Swapping residues in an antibody against a lipoate–protein ligase

The target was a lipoate–protein ligase from Candidatus Kinetoplastibacterium, with this sequence: MKTLHSKYKVPNGKLIIADIVIEDSLIKEIQISGDFFLEPPIVLEMINKALIGLSIQTNMQEIKTIINRAIPENTVFFGFSPESIAITILKAFTNE

The starting antibody Fv, numbered sequentially along each chain, was: VH: QVQLQESGPGLVKPSQTLSLTCSFSGFSLSSSNVAVGWIRQPSGKGLEWLAYILTERRIRYNPSLKSRLTISKDTSKNQVSLKITSVTAADTAVYFCARIQSNTFAYWGQGTLVTVSS VL: DIQMTQSTSSLSASVGDRVTITCRASQRVDKMLAWYQQKPGKAVKLLIYYANKLQSGVPSRFSGSGSGTDYTLTISSLQQEDFATYFCQQSYSDPWTFGQGTKLEIK

The two are predicted to dock like this:
């Protein structure tokens, strides 16, 4: 098991933090956090759960697709986006 | 440094409208990503969430008080306002405004006491 | 509405003690839980968000844990400045609700 951590400050936006546990080159656990606002709040945990099992060999488009499929139609991101979450996750993989 | 300051009338007569203002330093409401909420605390009692505002179209009120509450932003004055109509003694409390981050009240003002009395 | 219950309204402890304050939700709040510190004459301070994330500028002696309905705030070594009232709060569903508070008194 390997623990990864990254931060990304969205230009003119909010800070995103990713804490990731990797096992067998797959995301075993992930927690996205930061100083952003997300409505409804439960969607953040839905995103975290949807990313479990993702390979560290992933890419921007795959992460964005997983997030967009996981979130309800009425989800609102304030100061960040699925793309910025993906940037933060990929940054954690390059910092290992 | 983020700082919030409440301003209110101190004393309000029953049936009148209570108006509160939250002023900010260390950040600007003209940035589109700032959420602000209001919380109150009657003397010796717990905290009660009242409302929050993200944009003019994204406002949430406590359902038990919704019919009496109006929250608004004034970006030119860097202020958020809360109005409570038809006040009674039950509205006597310390009123706080707070900036919301990560869906929590991250930075609070000092609070302002409002007393409803004849 | 989700009711937040802090079973202890007042707790006495000495400087250096390990202190645990509990909070129970009437429904699952899935870590959408925060802890606040309130001192007389001072602004309320956020300590913990997302059940276990330490707010910037908060001393590392504060930690949070829990899941589902049961949550705890721990102070690993109580300091003189930690005399205060502590509230939990859920942001899982509207209305956002607070526990009634636990007053921590130093012996």

Every structure and binding outcome described here was computed, and none was measured.

The first step was light-chain M32W in CDR-L1, and given this swap, the antibody was predicted to bind better. Methionine had rested against target Pro41. Tryptophan kept that contact, hydrogen-bonded to the proline's backbone and reached target Leu44 in the same helix. Its broad ring and NH donor probably suited a surface offering both nonpolar carbon and a carbonyl, although contacts also shifted elsewhere. The variant became the running best.

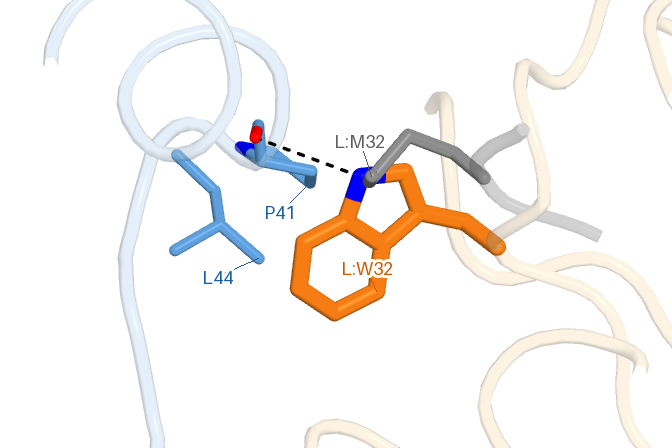
Light-chain M32W beside target Pro41 and Leu44, with the old side chain gray, the new one orange and the target's residues blue. Each close-up shows one of several predicted models, with close polar atoms joined by dashes; the text counts only contacts that most of the models share.

Next came heavy-chain Q101R in CDR-H3, which the prediction placed below the running best. Glutamine had lain against target Asp35. Arginine added a salt bridge to that aspartate but brought its positive charge near target Lys14, already close to heavy-chain Arg99. Repulsion may have outweighed the new attraction, so a charged swap needs judging against all its neighbours. Gln101 stayed.

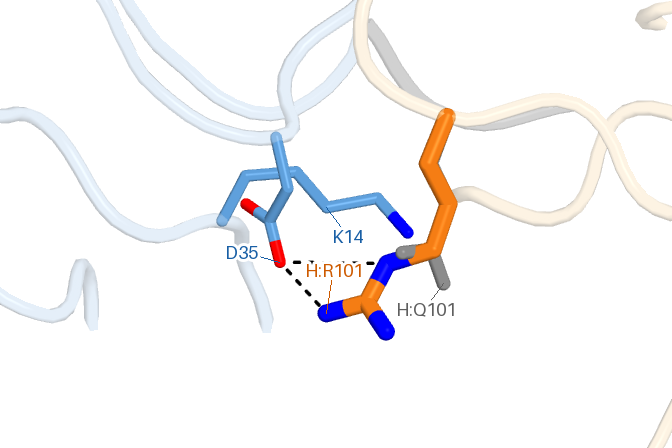
Heavy-chain Q101R with target Lys14 and Asp35.

Under heavy-chain R99K+N103G, both in CDR-H3, the modelled interaction was strongly disfavored. Asn103 had touched target Phe37 and hydrogen-bonded to the backbone of target Leu38. Glycine has no side chain to offer there, while lysine preserved the positive charge at position 99. The variant could not be placed reliably on the target, so its contacts were unknown, and neither swap could be blamed alone. Both were dropped.

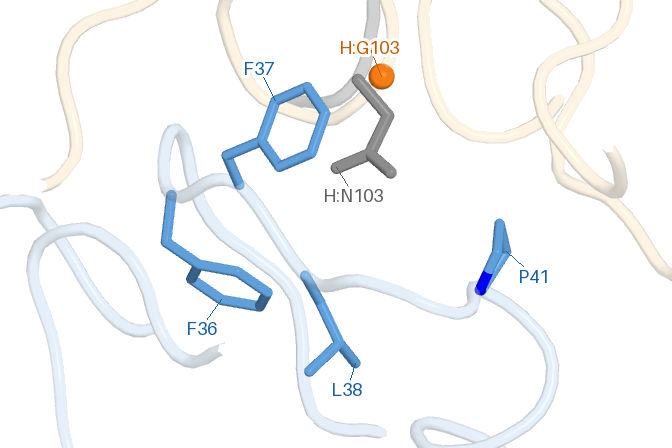
Heavy-chain N103G, laid onto the earlier design's pose, with target Phe36, Phe37, Leu38 and Pro41.

When heavy-chain L54F+N103Y went in, predicted affinity fell sharply. Leu54 in CDR-H2 had nestled against target Phe37 and Phe78, and Asn103 also met Phe37. Aromatic rings often pair well, but these larger side chains may have crowded an already occupied patch. No dependable complex emerged to check that idea, and the pair was discarded.

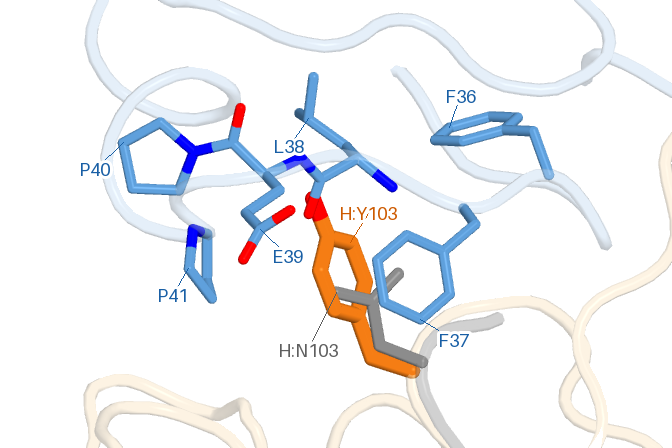
Heavy-chain N103Y, superimposed on the earlier design's pose, with target residues Phe36 through Pro41.

Taken on its own, light-chain Y92E in CDR-L3 appeared to disfavor predicted binding heavily. Tyrosine had leaned on target Ile42, whereas the glutamate variant had no convincing placement. A carboxylate is costly to strip of water, which plausibly made it a poor partner for a hydrocarbon side chain. The swap was not kept.

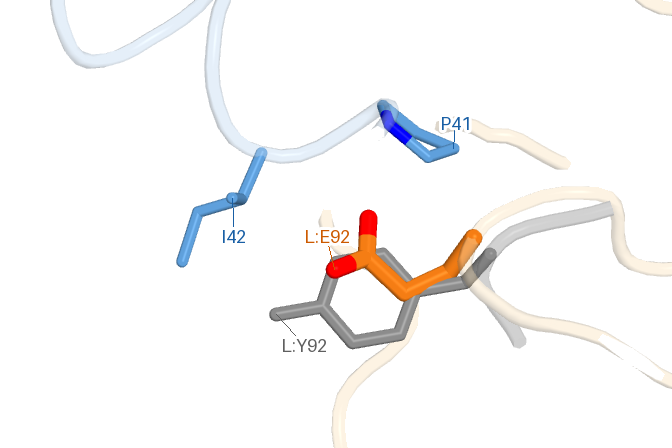
Light-chain Y92E, laid onto the earlier design's pose, near target Pro41 and Ile42.

With light-chain D30Y+K31R in CDR-L1, engagement was predicted to intensify. Asp30 had made no consistent contact, but tyrosine reached target Ile42. Position 31 only grazed target Gln31, whether as lysine or arginine. Extra cover for the nonpolar isoleucine was a reasonable explanation, though the gain could be assigned only to the pair. Both swaps joined the running best.

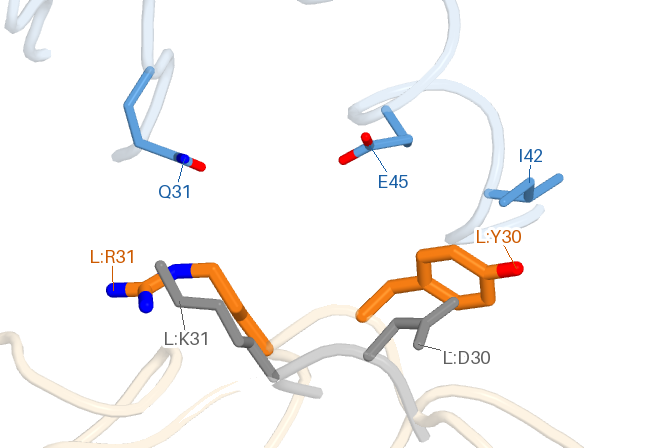
Light-chain D30Y+K31R with target Gln31, Ile42 and Glu45.

Given heavy-chain Y52G + light-chain Y30F, the antibody was expected to bind worse. Glycine in CDR-H2 gave up the tyrosine's contact with target Phe37, and heavy-chain Asn103 lost its bond to the target Leu38 backbone. Light-chain Phe30 still met target Ile42 and also touched Glu45, while heavy-chain Arg58 gained a salt bridge to target Glu39. The losses around Phe37 may have mattered more than these gains. Neither swap was retained.

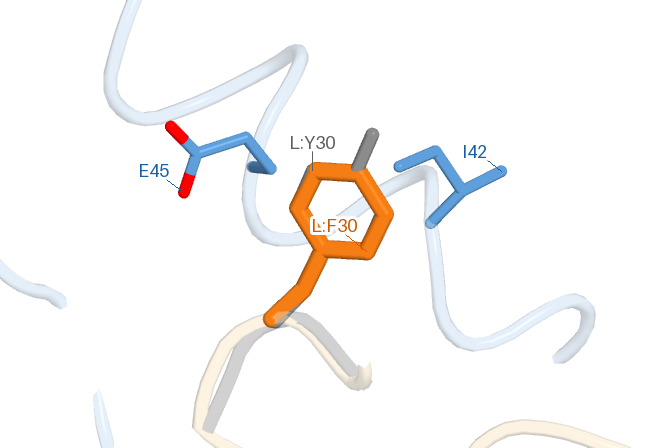
Light-chain Y30F beside target Ile42 and Glu45.

For heavy-chain N33L + light-chain K53R, the prediction came out about level with the running best. Asn33 in CDR-H1 had hydrogen-bonded to the backbone of target Asn12 and touched target Lys14 and Gly79, a region leucine merely brushed. In CDR-L2, arginine preserved the lysine's salt bridge to target Asp19 and added a hydrogen bond to target Ser33. The effects may have cancelled, or both may have been small. The running best was unchanged.

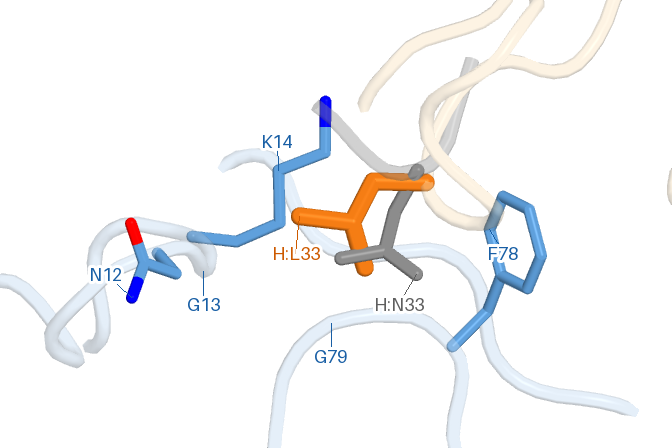
Heavy-chain N33L with target Asn12, Gly13, Lys14, Phe78 and Gly79.

Under heavy-chain R58F + light-chain Y92M, the computed interaction was favored. Arg58 in CDR-H2 had touched target Val76, and phenylalanine lay against both Val76 and target Glu39. Methionine took over the tyrosine's contact with target Ile42. Heavy-chain Arg60 lost its salt bridge to Glu39, suggesting that a better nonpolar fit could outweigh a charge pair. The swaps' separate shares were unknown, and both were carried forward.

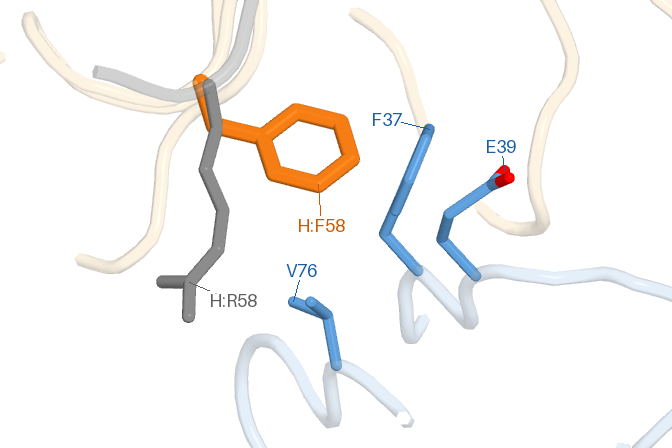
Heavy-chain R58F with target Phe37, Glu39 and Val76.

When light-chain S91Y was put into CDR-L3, predicted affinity dropped steeply. Serine and tyrosine alike barely reached target Pro41. Elsewhere, a backbone hydrogen bond with target Phe36 passed from heavy-chain Ser102 to heavy-chain Asn103. The bulky ring may have nudged CDR-H3, but the direct contacts did not explain so large a loss. Ser91 stayed.

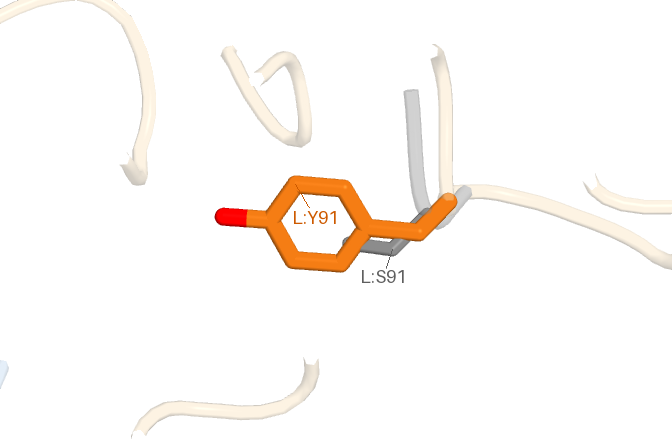
Light-chain S91Y, with no target residue close enough to be drawn.

Taken together, heavy-chain N103Y + light-chain W32L appeared to disfavor modelled binding greatly. Tyr103 kept the asparagine's contacts with target Phe37 and Leu38 and added target Pro41. Leu32 still touched Pro41 but lacked the tryptophan's hydrogen bond and its reach to target Leu44. Farther off, heavy-chain Asn33 let go of target Asn12 and Gly79, and heavy-chain Phe58 moved from target Val76 to Phe78, suggesting a wider shift in fit. The pair was rejected.

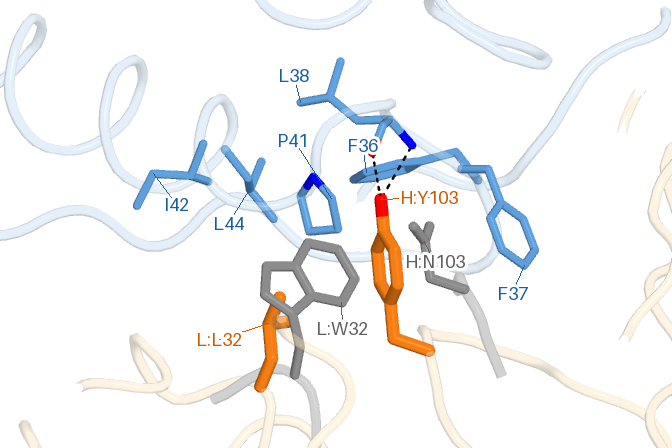
Heavy-chain N103Y + light-chain W32L with target Phe37, Leu38, Pro41 and Leu44.

With light-chain K53R alone, engagement was predicted to remain about steady. The salt bridge to target Asp19 persisted, while the position's hydrogen bond moved from target Gln31 to Ser33, and light-chain Arg31 picked up Gln31. Either positive side chain seemed able to serve this polar patch, and Lys53 was retained.

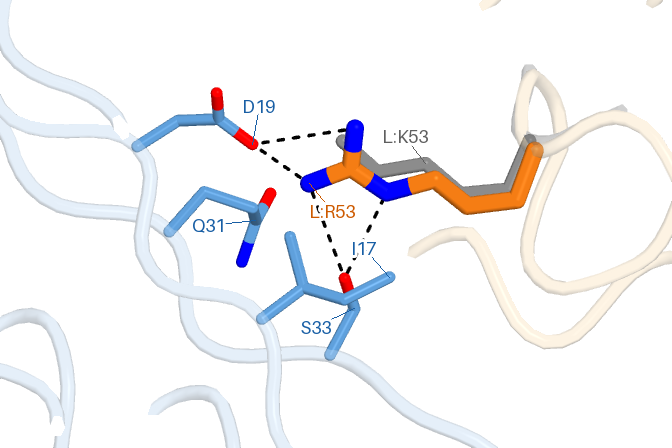
Light-chain K53R with target Ile17, Asp19, Gln31 and Ser33.

Given heavy-chain N33D+S102Y, the antibody was predicted to bind far worse. Ser102 in CDR-H3 had hydrogen-bonded to the target backbone at Gly34, Asp35 and Phe36, whereas tyrosine merely rested against Gly34 and Asp35. Asp33 kept target Phe78 but lost the asparagine's bonds to target Asn12 and Lys14 and its contact with Gly79. Backbone pairing demands close, precise alignment, which these swaps together probably upset. Neither was kept.

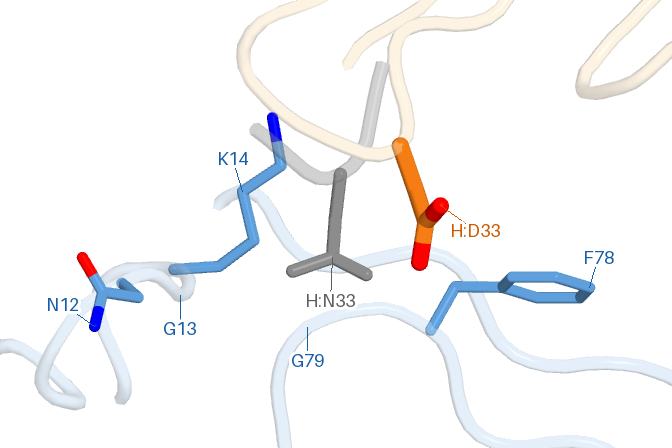
Heavy-chain N33D with target Asn12, Gly13, Lys14, Phe78 and Gly79.

The next step, heavy-chain N103D + light-chain S91N, was computed to sit far below the running best. Asn103 had bonded to the target Leu38 backbone, and Ser91 had skimmed target Pro41. Aspartate resembles asparagine in shape, but it is charged and its side chain cannot donate a hydrogen bond. That, or the added size at position 91, might have hurt, but there was no trustworthy complex to inspect. The pair was set aside.

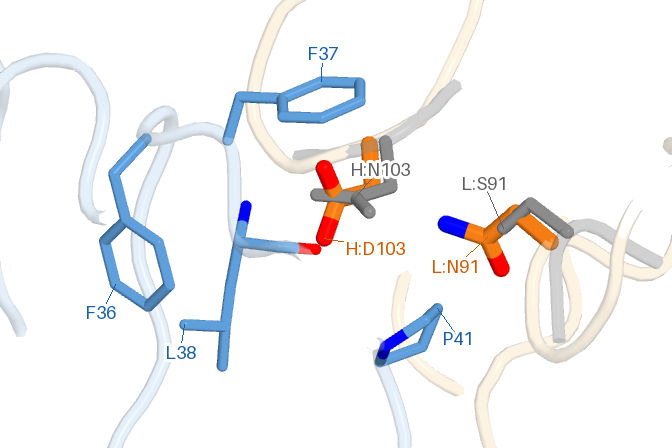
Heavy-chain N103D + light-chain S91N, laid onto the earlier design's pose, with target Phe36, Phe37, Leu38 and Pro41.

Under light-chain M92I, the predicted interaction was essentially unaffected. Isoleucine touched target Ile42, as methionine had, and also reached target Pro41 without evident benefit. Set beside the earlier glutamate result, this suggested that nonpolar character mattered more here than exact shape. Met92 stayed.

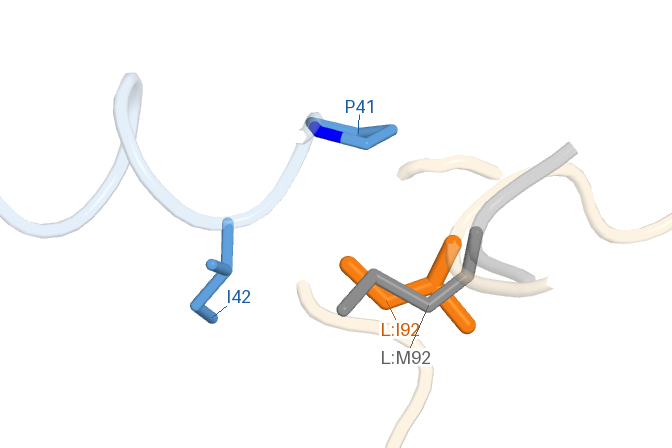
Light-chain M92I beside target Pro41 and Ile42.

When light-chain Y30E+S91L was introduced, computed affinity fell. Tyr30 had by now been lying across target Ile42 and Glu45, and glutamate kept only Ile42, perhaps because like charges avoid each other. Leu91 scarcely met target Pro41, just like serine, while heavy-chain Asn33 lost its contacts with target Asn12 and Gly79. Either swap could have contributed, and both were dropped.

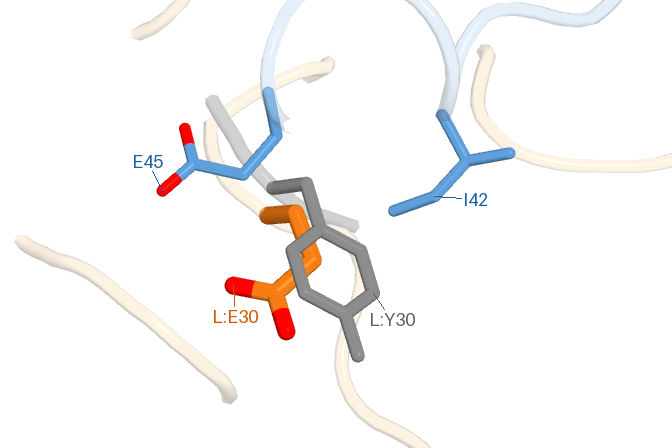
Light-chain Y30E beside target Ile42 and Glu45.

As a pair, heavy-chain S102N + light-chain N52H appeared to disfavor predicted binding severely. Asn102 maintained the serine's bonds to target Gly34 and Phe36 but lost the backbone pairing with target Asp35. In CDR-L2, histidine gave up a glancing contact with target Gln31. Even modest growth at position 102 may have strained the fit, although the visible changes were small for such an outcome. Neither swap was adopted.

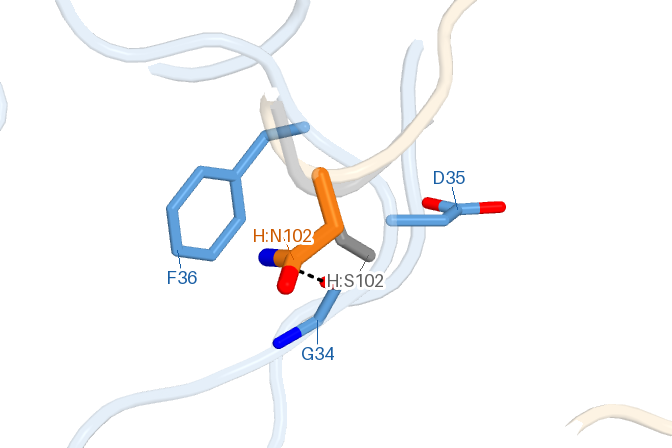
Heavy-chain S102N with target Gly34, Asp35 and Phe36.

With heavy-chain N103P, engagement was predicted to fade markedly. Proline still touched target Phe37 but made no hydrogen bond to the target Leu38 backbone. It has no NH to donate and also restricts the loop's shape, so both the lost bond and altered geometry were plausible causes. Asn103 stayed.

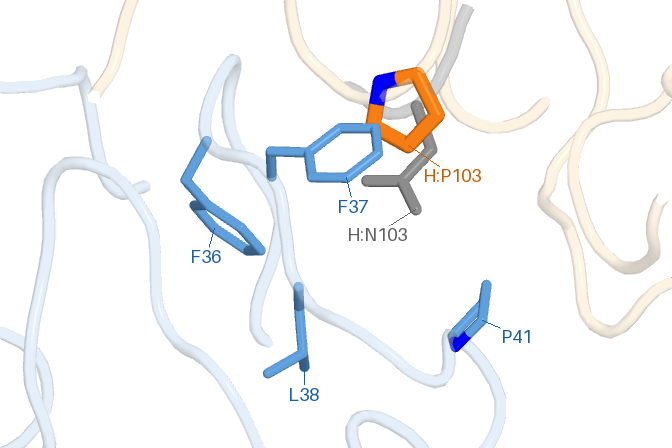
Heavy-chain N103P with target Phe36, Phe37, Leu38 and Pro41.

The best design overall carried heavy-chain R58F and light-chain D30Y+K31R+M32W+Y92M. It was predicted to bind far better than the start, with a confidently modelled interface. Its sequence was: VH: QVQLQESGPGLVKPSQTLSLTCSFSGFSLSSSNVAVGWIRQPSGKGLEWLAYILTERFIRYNPSLKSRLTISKDTSKNQVSLKITSVTAADTAVYFCARIQSNTFAYWGQGTLVTVSS VL: DIQMTQSTSSLSASVGDRVTITCRASQRVYRWLAWYQQKPGKAVKLLIYYANKLQSGVPSRFSGSGSGTDYTLTISSLQQEDFATYFCQQSMSDPWTFGQGTKLEIK

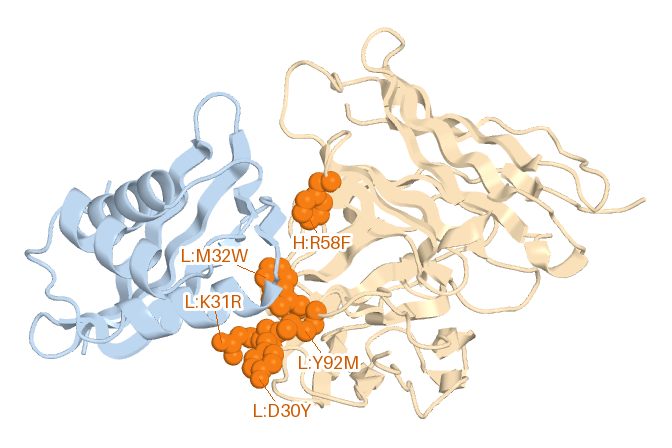
The whole final complex, with the target pale blue, the antibody pale orange and the side chains that differ from the start as orange spheres.

The predictions favored a binder whose CDR-H3 fitted closely along the target backbone from Gly34 to Leu38, using small, polar heavy-chain Ser102 and Asn103. Every variant that altered either fared far worse, although only N103P did so in isolation. Around that core, target Phe37, Val76 and Phe78 were met by aromatic or aliphatic side chains: heavy-chain Tyr52, Leu54, Phe58 and Ile100, and light-chain Trp96.

On the target helix bearing Pro41, Ile42 and Leu44, the predictions favored broad nonpolar cover from the light chain, with tryptophan at 32, methionine or isoleucine at 92 and, as part of a paired swap, tyrosine at 30. Target Asp19 accepted either lysine or arginine at light-chain position 53.

The changes to avoid, by the same predictions, were extra positive charge near target Lys14, acidic side chains facing target Ile42, and bulk at light-chain position 91, even though that position hardly touched the target. A new salt bridge did not ensure a gain. The favored designs extended nonpolar contact while leaving the hydrogen bonds between CDR-H3 and the target backbone intact.